# Side-chain chemistry at a nanobody interface with a bacterial GCN5-related N-acetyltransferase

A surface that mixes charged, polar and nonpolar groups is difficult to cover, because burying the nonpolar ones also strips water from their neighbours, which then need new partners. The site on this bacterial GCN5-related N-acetyltransferase posed that problem: a helix bearing glutamates, asparagines, a lysine and a leucine lay beside strands with aromatic and charged side chains.

Target sequence: MAIKFREAKIEDYEQMYRLWQTTEGMGLSESDTKENIEKFLNKNPGLNYVCEDDGKIIGTILCGEDGRRGYLYHLAVDKKYRRNGIGKELVNLVLNSLKEKSIIKCHLFVYYENEIAKTFWEKTGWYKRNELLIYSKDIK

Starting nanobody (VHH) sequence: DVQLQASGGGSVQAGGSLRLSCVASQNIDTFIFMGWYRQVPGSQRERVALIGNIVILYAGSVEGRFTISRDNAKNSIYLQMNNLKPEDSAVYYCRANGEDAYWGQGTQVTVSS

Here is the predicted structure of the unmutated complex.
Amino acid sequence: MAIKFREAKIEDYEQMYRLWQTTEGMGLSESDTKENIEKFLNKNPGLNYVCEDDGKIIGTILCGEDGRRGYLYHLAVDKKYRRNGIGKELVNLVLNSLKEKSIIKCHLFVYYENEIAKTFWEKTGWYKRNELLIYSKDIK
Amino acid sequence: DVQLQASGGGSVQAGGSLRLSCVASQNIDTFIFMGWYRQVPGSQRERVALIGNIVILYAGSVEGRFTISRDNAKNSIYLQMNNLKPEDSAVYYCRANGEDAYWGQGTQVTVSS
Repeated sequence: MAIKFREAKIEDYEQMYRLWQTTEGMGLSESDTKENIEKFLNKNPGLNYVCEDDGKIIGTILCGEDGRRGYLYHLAVDKKYRRNGIGKELVNLVLNSLKEKSIIKCHLFVYYENEIAKTFWEKTGWYKRNELLIYSKDIK
Repeated sequence: DVQLQASGGGSVQAGGSLRLSCVASQNIDTFIFMGWYRQVPGSQRERVALIGNIVILYAGSVEGRFTISRDNAKNSIYLQMNNLKPEDSAVYYCRANGEDAYWGQGTQVTVSS
């Protein structure tokens, strides 16, 4: 077993996408094409990580920041590797990197019915914001 | 209050080696991460290496040459720096990340060509 954490690279895309497709509650869209993920990684150096086991990607986390706040996306851990602290460590890496960039608050979105994800975030010290609403508009 | 004492800096010729040590005033297994950062005058500190319970991460410029390690019994982390290059010259700082971030005083590394 050779568990290794490192920055995500665009060469990881196919393995990351397969992991995302098999992860409960993962919202995938046109933003997740290889081209758009590459743009995202290039725009957000030092904020995107993978965990691998002997070359196999078994965990991902993406993060972007806008100079004021961080935003987490696509935290995923292979089902066979869960309960080993990998998800928590991926989050810790991103939070450490955001702090190095002087960003002291980070947000994420979770589907209302995703109880597994909600439990994870609450147990790792995140709090829900009930005073805010998210409004979205598709840009054609 | 957490105190970190870094040591082991010095002058060395290119291709040489140095080993940095950082001793914490408390059990280091309570920190999320500890790590080494370096700074040259006029630049921001940059992360060199990071170590946690299962995470080890290196800056690309030092990967394969530097090794971070941890000894919980001695409340210490180490940075073995091999094949040193002039661009590795900097003040090296130890950092521990718990509820807050704690910094040690720097130790100077100077690599001459």

All structures and changes in binding described here were predicted by computation, not measured. In each round, a script made substitutions in the parent, the best design up to that point. Residues are numbered sequentially along each chain, without an antibody numbering scheme.

## The CDR loops against the helix and strands

Round 1 introduced p.Phe33Tyr + p.Val55Thr + p.Asp100Tyr, and predicted affinity rose. In CDR1, Tyr33 kept the phenylalanine's packing against target Asn92, Leu93 and Asn96, adding hydrogen bonds to Glu89 and the Leu93 backbone. In CDR2, Thr55 still lay against target Phe5 and Leu93, but hydrogen-bonded to Glu89 where valine had only rested against it. Binder position 100 in CDR3 grazed target Lys99 both before and after.

Elsewhere, binder Asn97 and the Gly98 backbone engaged target Lys99, while binder Glu63 lost its salt bridge to target Lys4. Giving a carboxylate hydroxyl partners plausibly helped, although no substitution was isolated. This design became the parent.

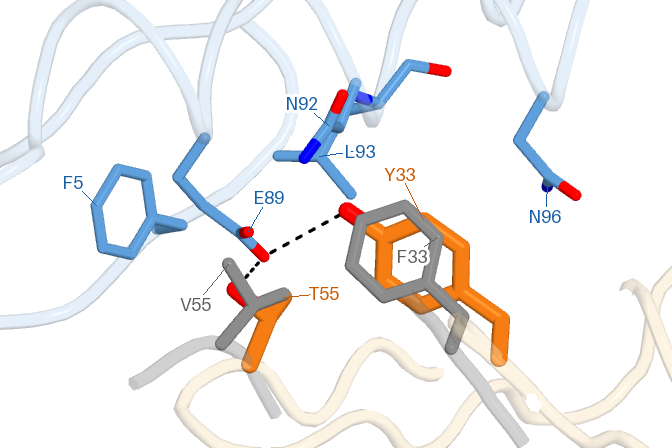
Binder p.Phe33Tyr + p.Val55Thr, with old side chains in gray and new ones in orange, beside target Phe5, Glu89, Asn92, Leu93 and Asn96 in blue. In every panel, a dashed line is a polar contact in that particular model; the discussion ignores those that don't recur across predictions.

In round 2, p.Tyr33Arg + p.Ile56Trp + p.Leu57Arg was predicted to bind far worse. In the parent, Tyr33 lay along the helix, while Ile56 and Leu57 in CDR2 only brushed the target around Phe5. The variant could not be placed reliably, leaving its contacts unknown. Loss of the tyrosine ring, added bulk or positive charge near target Arg6 could each have contributed.

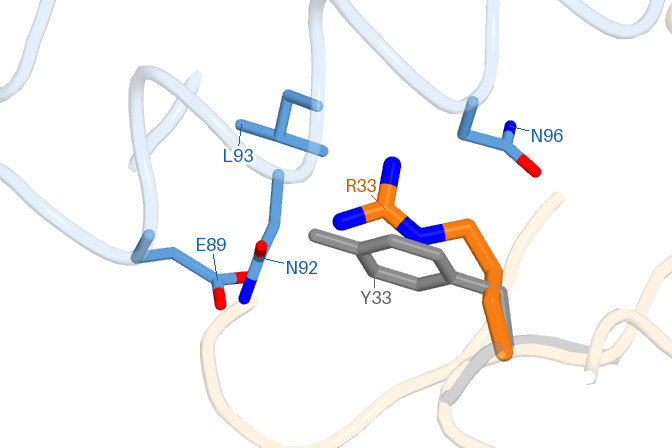
Binder p.Tyr33Arg, overlaid on the parent's pose, with target Glu89, Asn92, Leu93 and Asn96.

Round 3 combined p.Ile54Lys + p.Thr55Lys + p.Arg95Asn, and predicted affinity fell sharply. Binder Ile54 and Thr55 had covered target Phe5, and Arg95 in CDR3 had formed a hydrogen bond to target Asn96 and a salt bridge to Glu100. No dependable complex emerged. Despite the nearby target Glu89, lysines may have suited this partly nonpolar patch poorly, and asparagine lacked arginine's reach.

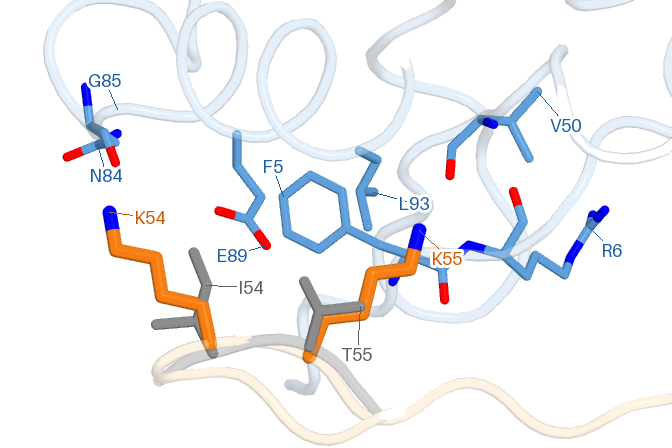
Binder p.Ile54Lys + p.Thr55Lys, overlaid on the parent's pose, among target residues including Phe5, Arg6, Glu89 and Leu93.

## The base of CDR3

With p.Arg95Lys alone, in round 4, the nanobody was predicted to bind much worse. Its position on the target became uncertain, so the former links to target Asn96 and Glu100 could not be assessed. Lysine retained the charge but lacked arginine's flat, hydrogen-bonding guanidinium group, suggesting that positive charge alone was insufficient.

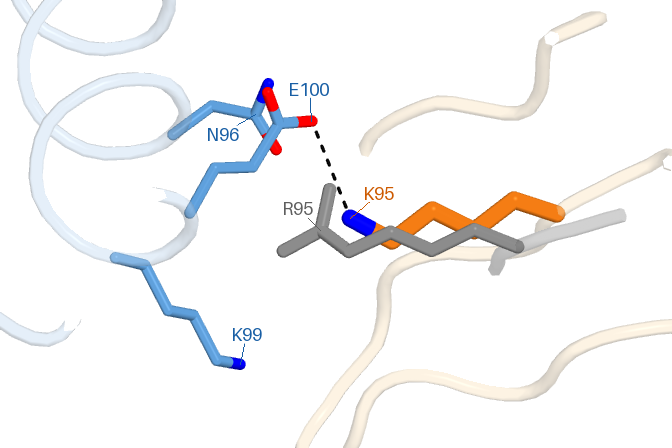
Binder p.Arg95Lys beside target Asn96, Lys99 and Glu100.

Round 5 reversed that charge with p.Arg95Glu, and predicted affinity fell steeply. No trustworthy binding geometry was found. In the parent's arrangement, the new carboxylate would have faced target Glu100, probably turning a salt bridge into repulsion. Arg95 stayed in the parent.

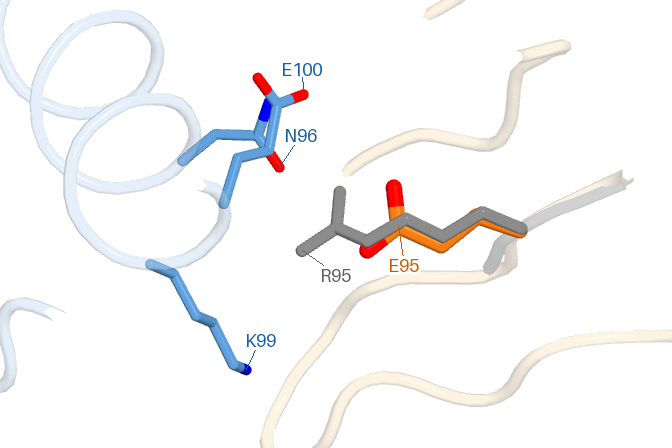
Binder p.Arg95Glu, superposed on the parent's pose, with target Asn96, Lys99 and Glu100.

## The surface around target Glu89 and Leu93

The round 6 variant, p.Tyr33Asn + p.Thr55Tyr + p.Tyr100Glu, was predicted to bind far worse. It replaced the binder's hydrogen-bonding partners for target Glu89 and could not be positioned with confidence. Tyrosine may have been too large for threonine's place beside target Phe5 and Leu93. Any attraction between the new glutamate and target Lys99 was apparently unable to compensate.

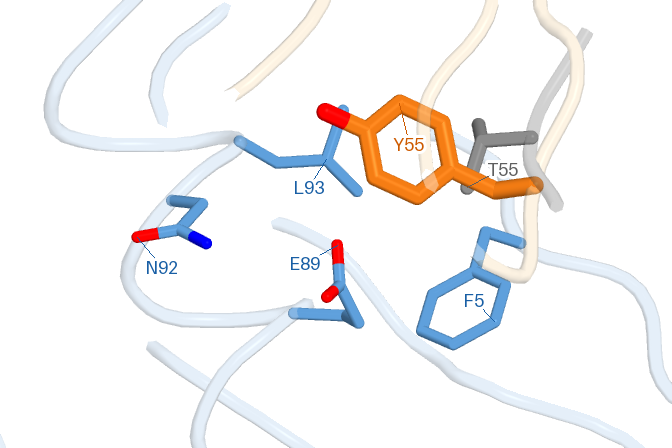
Binder p.Thr55Tyr with target Phe5, Glu89, Asn92 and Leu93.

Round 7 tested p.Tyr33Asn by itself, and predicted affinity fell by a wide margin. The short amide only skimmed target Asn92 and Asn96, giving up the hydrogen bond to Glu89 and the contacts with Leu93. Binder Arg95 also lost its salt bridge to target Glu100, although binder Ile54 reached target Ile86 and binder Glu63 regained target Lys4. A polar group without the ring's length and surface seemed inadequate, and this substitution could by itself have accounted for round 6.

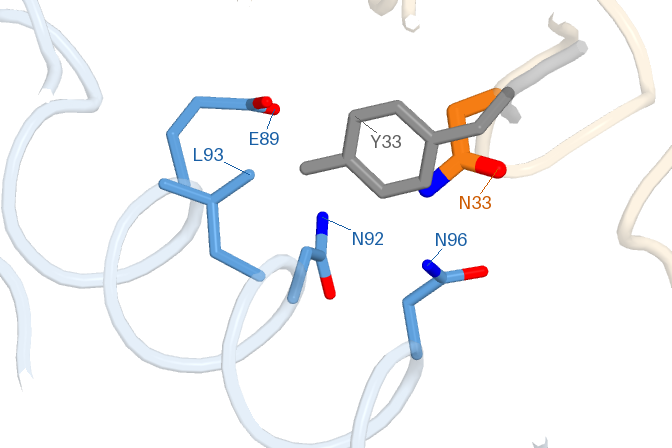
Binder p.Tyr33Asn facing target Glu89, Asn92, Leu93 and Asn96.

In round 8, p.Tyr33Pro gave a design predicted to bind much worse. Its contacts could not be established. Proline offered neither an aromatic face for the helix nor a hydroxyl for target Glu89, and its constrained backbone may also have distorted CDR1.

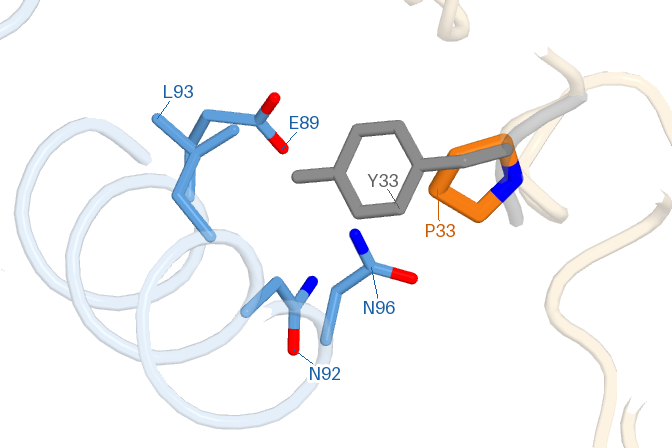
Binder p.Tyr33Pro, laid onto the parent's pose, with target Glu89, Asn92, Leu93 and Asn96.

## CDR3 and the helix from target Asn96 to Glu100

Round 9 made p.Thr55Gly + p.Arg95His + p.Gly98Pro, and predicted affinity fell greatly. With no reliable model of the complex, the causes could only be inferred. Glycine removed the side chain that had met target Phe5, Glu89 and Leu93, and histidine was unlikely to keep the salt bridge to target Glu100. Proline may have disrupted the loop backbone's hydrogen bond to target Lys99.

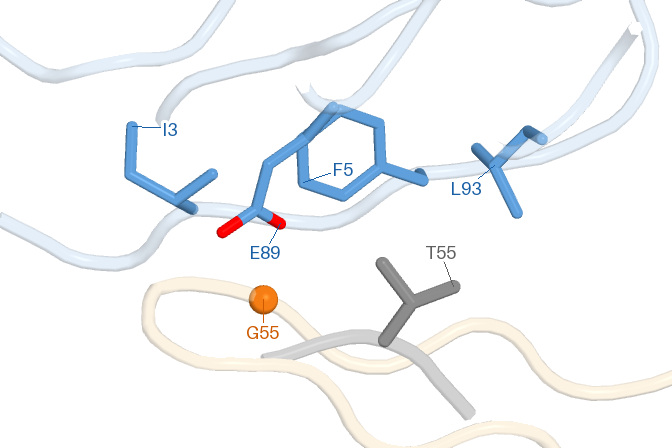
Binder p.Thr55Gly near target Ile3, Phe5, Glu89 and Leu93.

Round 10 made p.Arg95Tyr, and the design was predicted to bind far better. Tyr95 kept a hydrogen bond to target Asn96 and, in place of the salt bridge, laid its ring against Asn96 and Glu100. The framework contacts shifted too: binder Tyr37 lost its hydrogen bond to target Glu100, and binder Arg47 left Glu100 for a salt bridge with target Glu7.

Exposed ion pairs often yield little net energy, since both charges must shed water. A rigid ring with a polar tip may therefore have served better than arginine, supplying a combination of flat surface and reach that lysine, glutamate, asparagine and histidine lacked. This design became the parent.

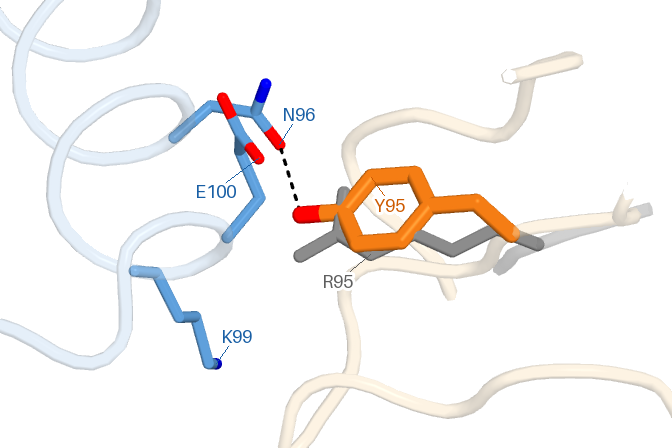
Binder p.Arg95Tyr beside target Asn96, Lys99 and Glu100.

After p.Tyr95Ser + p.Gly98Asn + p.Ala101Gly in round 11, predicted affinity fell sharply. The variant had no well-defined placement. Serine retained a hydroxyl but was probably too short to reproduce the ring's contacts with target Asn96 and Glu100. The accompanying substitutions, both near target Lys99, may also have reshaped CDR3.

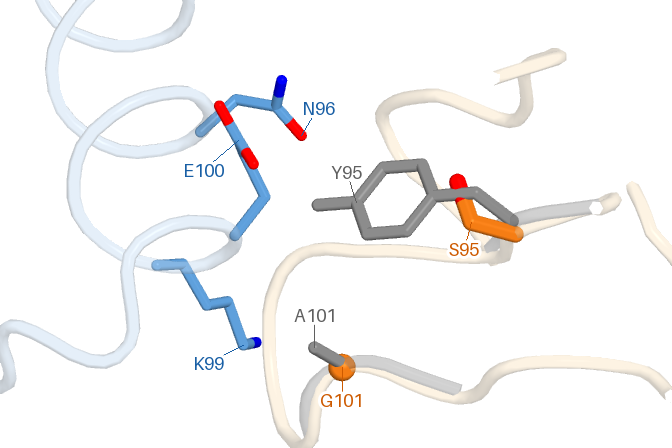
Binder p.Tyr95Ser + p.Ala101Gly, overlaid on the parent's pose, with target Asn96, Lys99 and Glu100.

## The helix face and its rim at target Lys99

Round 12 introduced p.Tyr33Trp, which was predicted to bind much worse. In this parent, Tyr33 hydrogen-bonded to target Glu89 and rested on Asn92, Leu93 and Asn96, whereas no credible arrangement was obtained for tryptophan. Aromatic character alone seemed insufficient, perhaps because the indole was too wide and lacked the terminal hydroxyl.

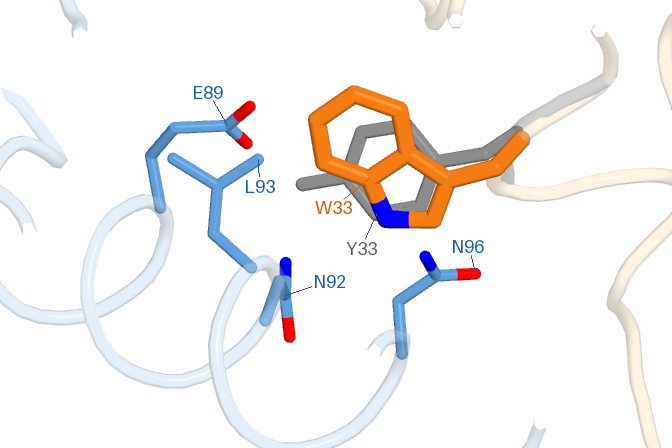
Binder p.Tyr33Trp, superposed on the parent's pose, with target Glu89, Asn92, Leu93 and Asn96.

In round 13, p.Ala101Ser produced a large fall in predicted affinity. Both residues made only glancing contact with target Lys99. Packing was lost between binder Ile54 and target Phe5 and between binder Asn97 and target Lys99, while binder Leu57 met target Arg6 and binder Glu63 paired with target Lys4. These scattered shifts did not clearly explain the size of the loss.

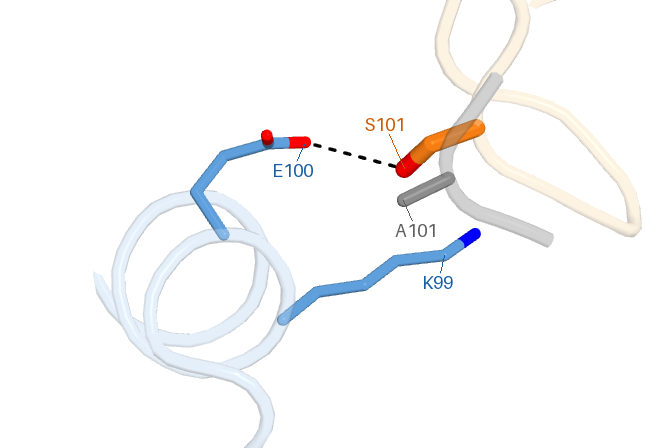
Binder p.Ala101Ser near target Lys99 and Glu100.

The round 14 design, carrying p.Gly98Gln, was predicted to bind far worse. The backbone hydrogen bond to target Lys99 persisted, so the contacts offered no explanation. The loop may have needed a conformation most accessible to glycine, which would also fit the combined variants containing proline or asparagine here.

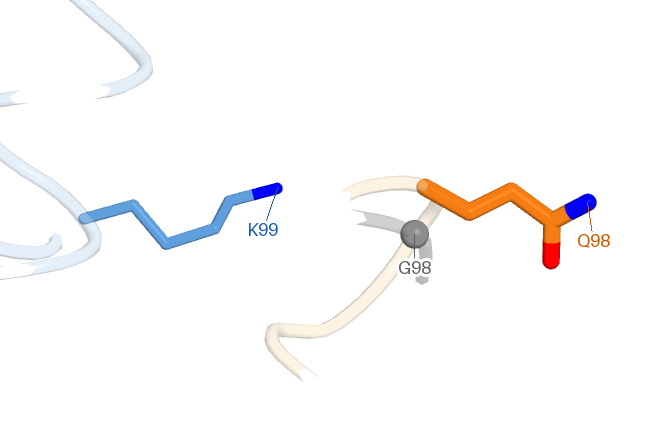
Binder p.Gly98Gln beside target Lys99.

Round 15 applied p.Tyr33Phe + p.Thr55Val + p.Tyr100Leu, and predicted affinity fell steeply. Restoring the starting residues at binder positions 33 and 55 preserved their packing but removed their hydrogen bonds to target Glu89, while binder Leu100 remained peripheral. Binder Tyr95 lost its packing against target Glu100, although binder Tyr37 and Arg47 regained polar links to that residue and binder Glu63 to target Lys4. Together with round 1, this supported a role for the hydroxyls, without separating them from each other or from position 100.

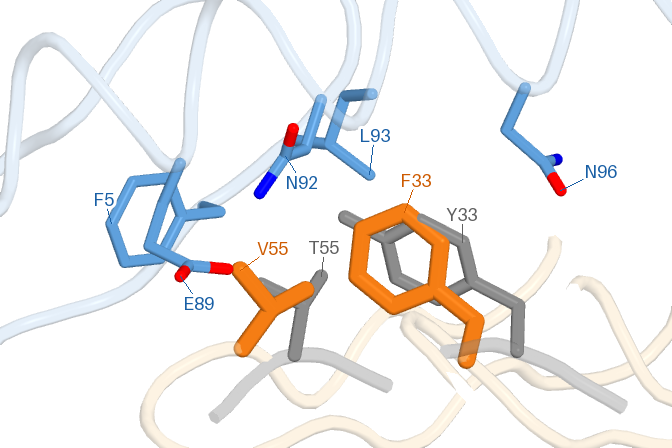
Binder p.Tyr33Phe + p.Thr55Val with target Phe5, Glu89, Asn92, Leu93 and Asn96.

With p.Asn97Gln in round 16, the nanobody was predicted to bind much worse. Binder Asn97 had hydrogen-bonded to target Asn96 and Lys99 and lain against the latter, but the variant's binding mode was unresolved. Because glutamine carries the same amide on a chain one methylene longer, the result suggested a strict requirement for side-chain length.

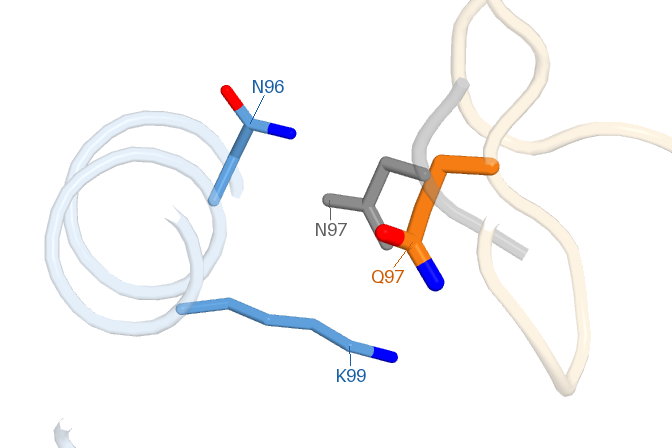
Binder p.Asn97Gln beside target Asn96 and Lys99.

## The interface as a whole

The best design came from round 10 and carried p.Phe33Tyr + p.Val55Thr + p.Arg95Tyr + p.Asp100Tyr. It was predicted to bind far better than the starting nanobody, and its interface was modelled with confidence.

Final sequence: DVQLQASGGGSVQAGGSLRLSCVASQNIDTFIYMGWYRQVPGSQRERVALIGNITILYAGSVEGRFTISRDNAKNSIYLQMNNLKPEDSAVYYCYANGEYAYWGQGTQVTVSS

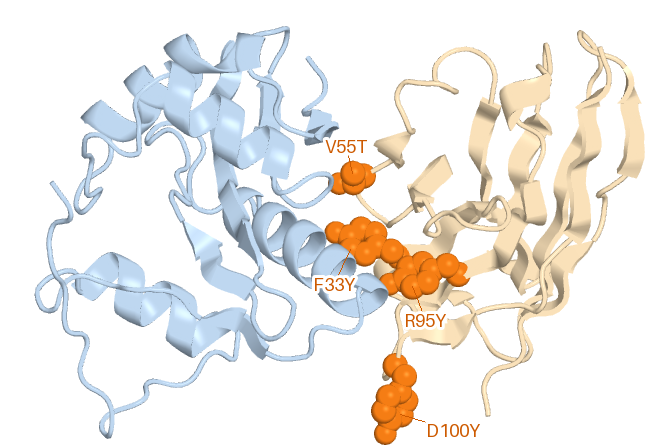
The whole final complex, with the target in pale blue, the binder in pale orange and side chains that differ from the start as orange spheres.

The predictions favored neutral side chains that both covered the target and hydrogen-bonded to it. Binder position 33 preferred tyrosine, spanning target Glu89 to Asn96, as did position 95, against target Asn96 and Glu100. A small hydroxyl-bearing residue appeared to suit position 55, beside nonpolar Ile54 over target Phe5, although neither position was varied alone. Around target Lys99, the predictions favored keeping binder Asn97, Gly98 and Ala101. Binder Ile32, Tyr37, Arg47 and the Glu99 backbone completed the interface but were never substituted.

On these predictions, the changes to avoid were shortening or enlarging Tyr33, placing lysine or glutamate at position 95, and lengthening the compact CDR3 residues, even conservatively. Variants with added charge or bulk in CDR2 also fared poorly, though always alongside other substitutions. Overall, the modelled site favored close-fitting shapes with well-placed hydroxyl and amide groups over simple matching of opposite charges.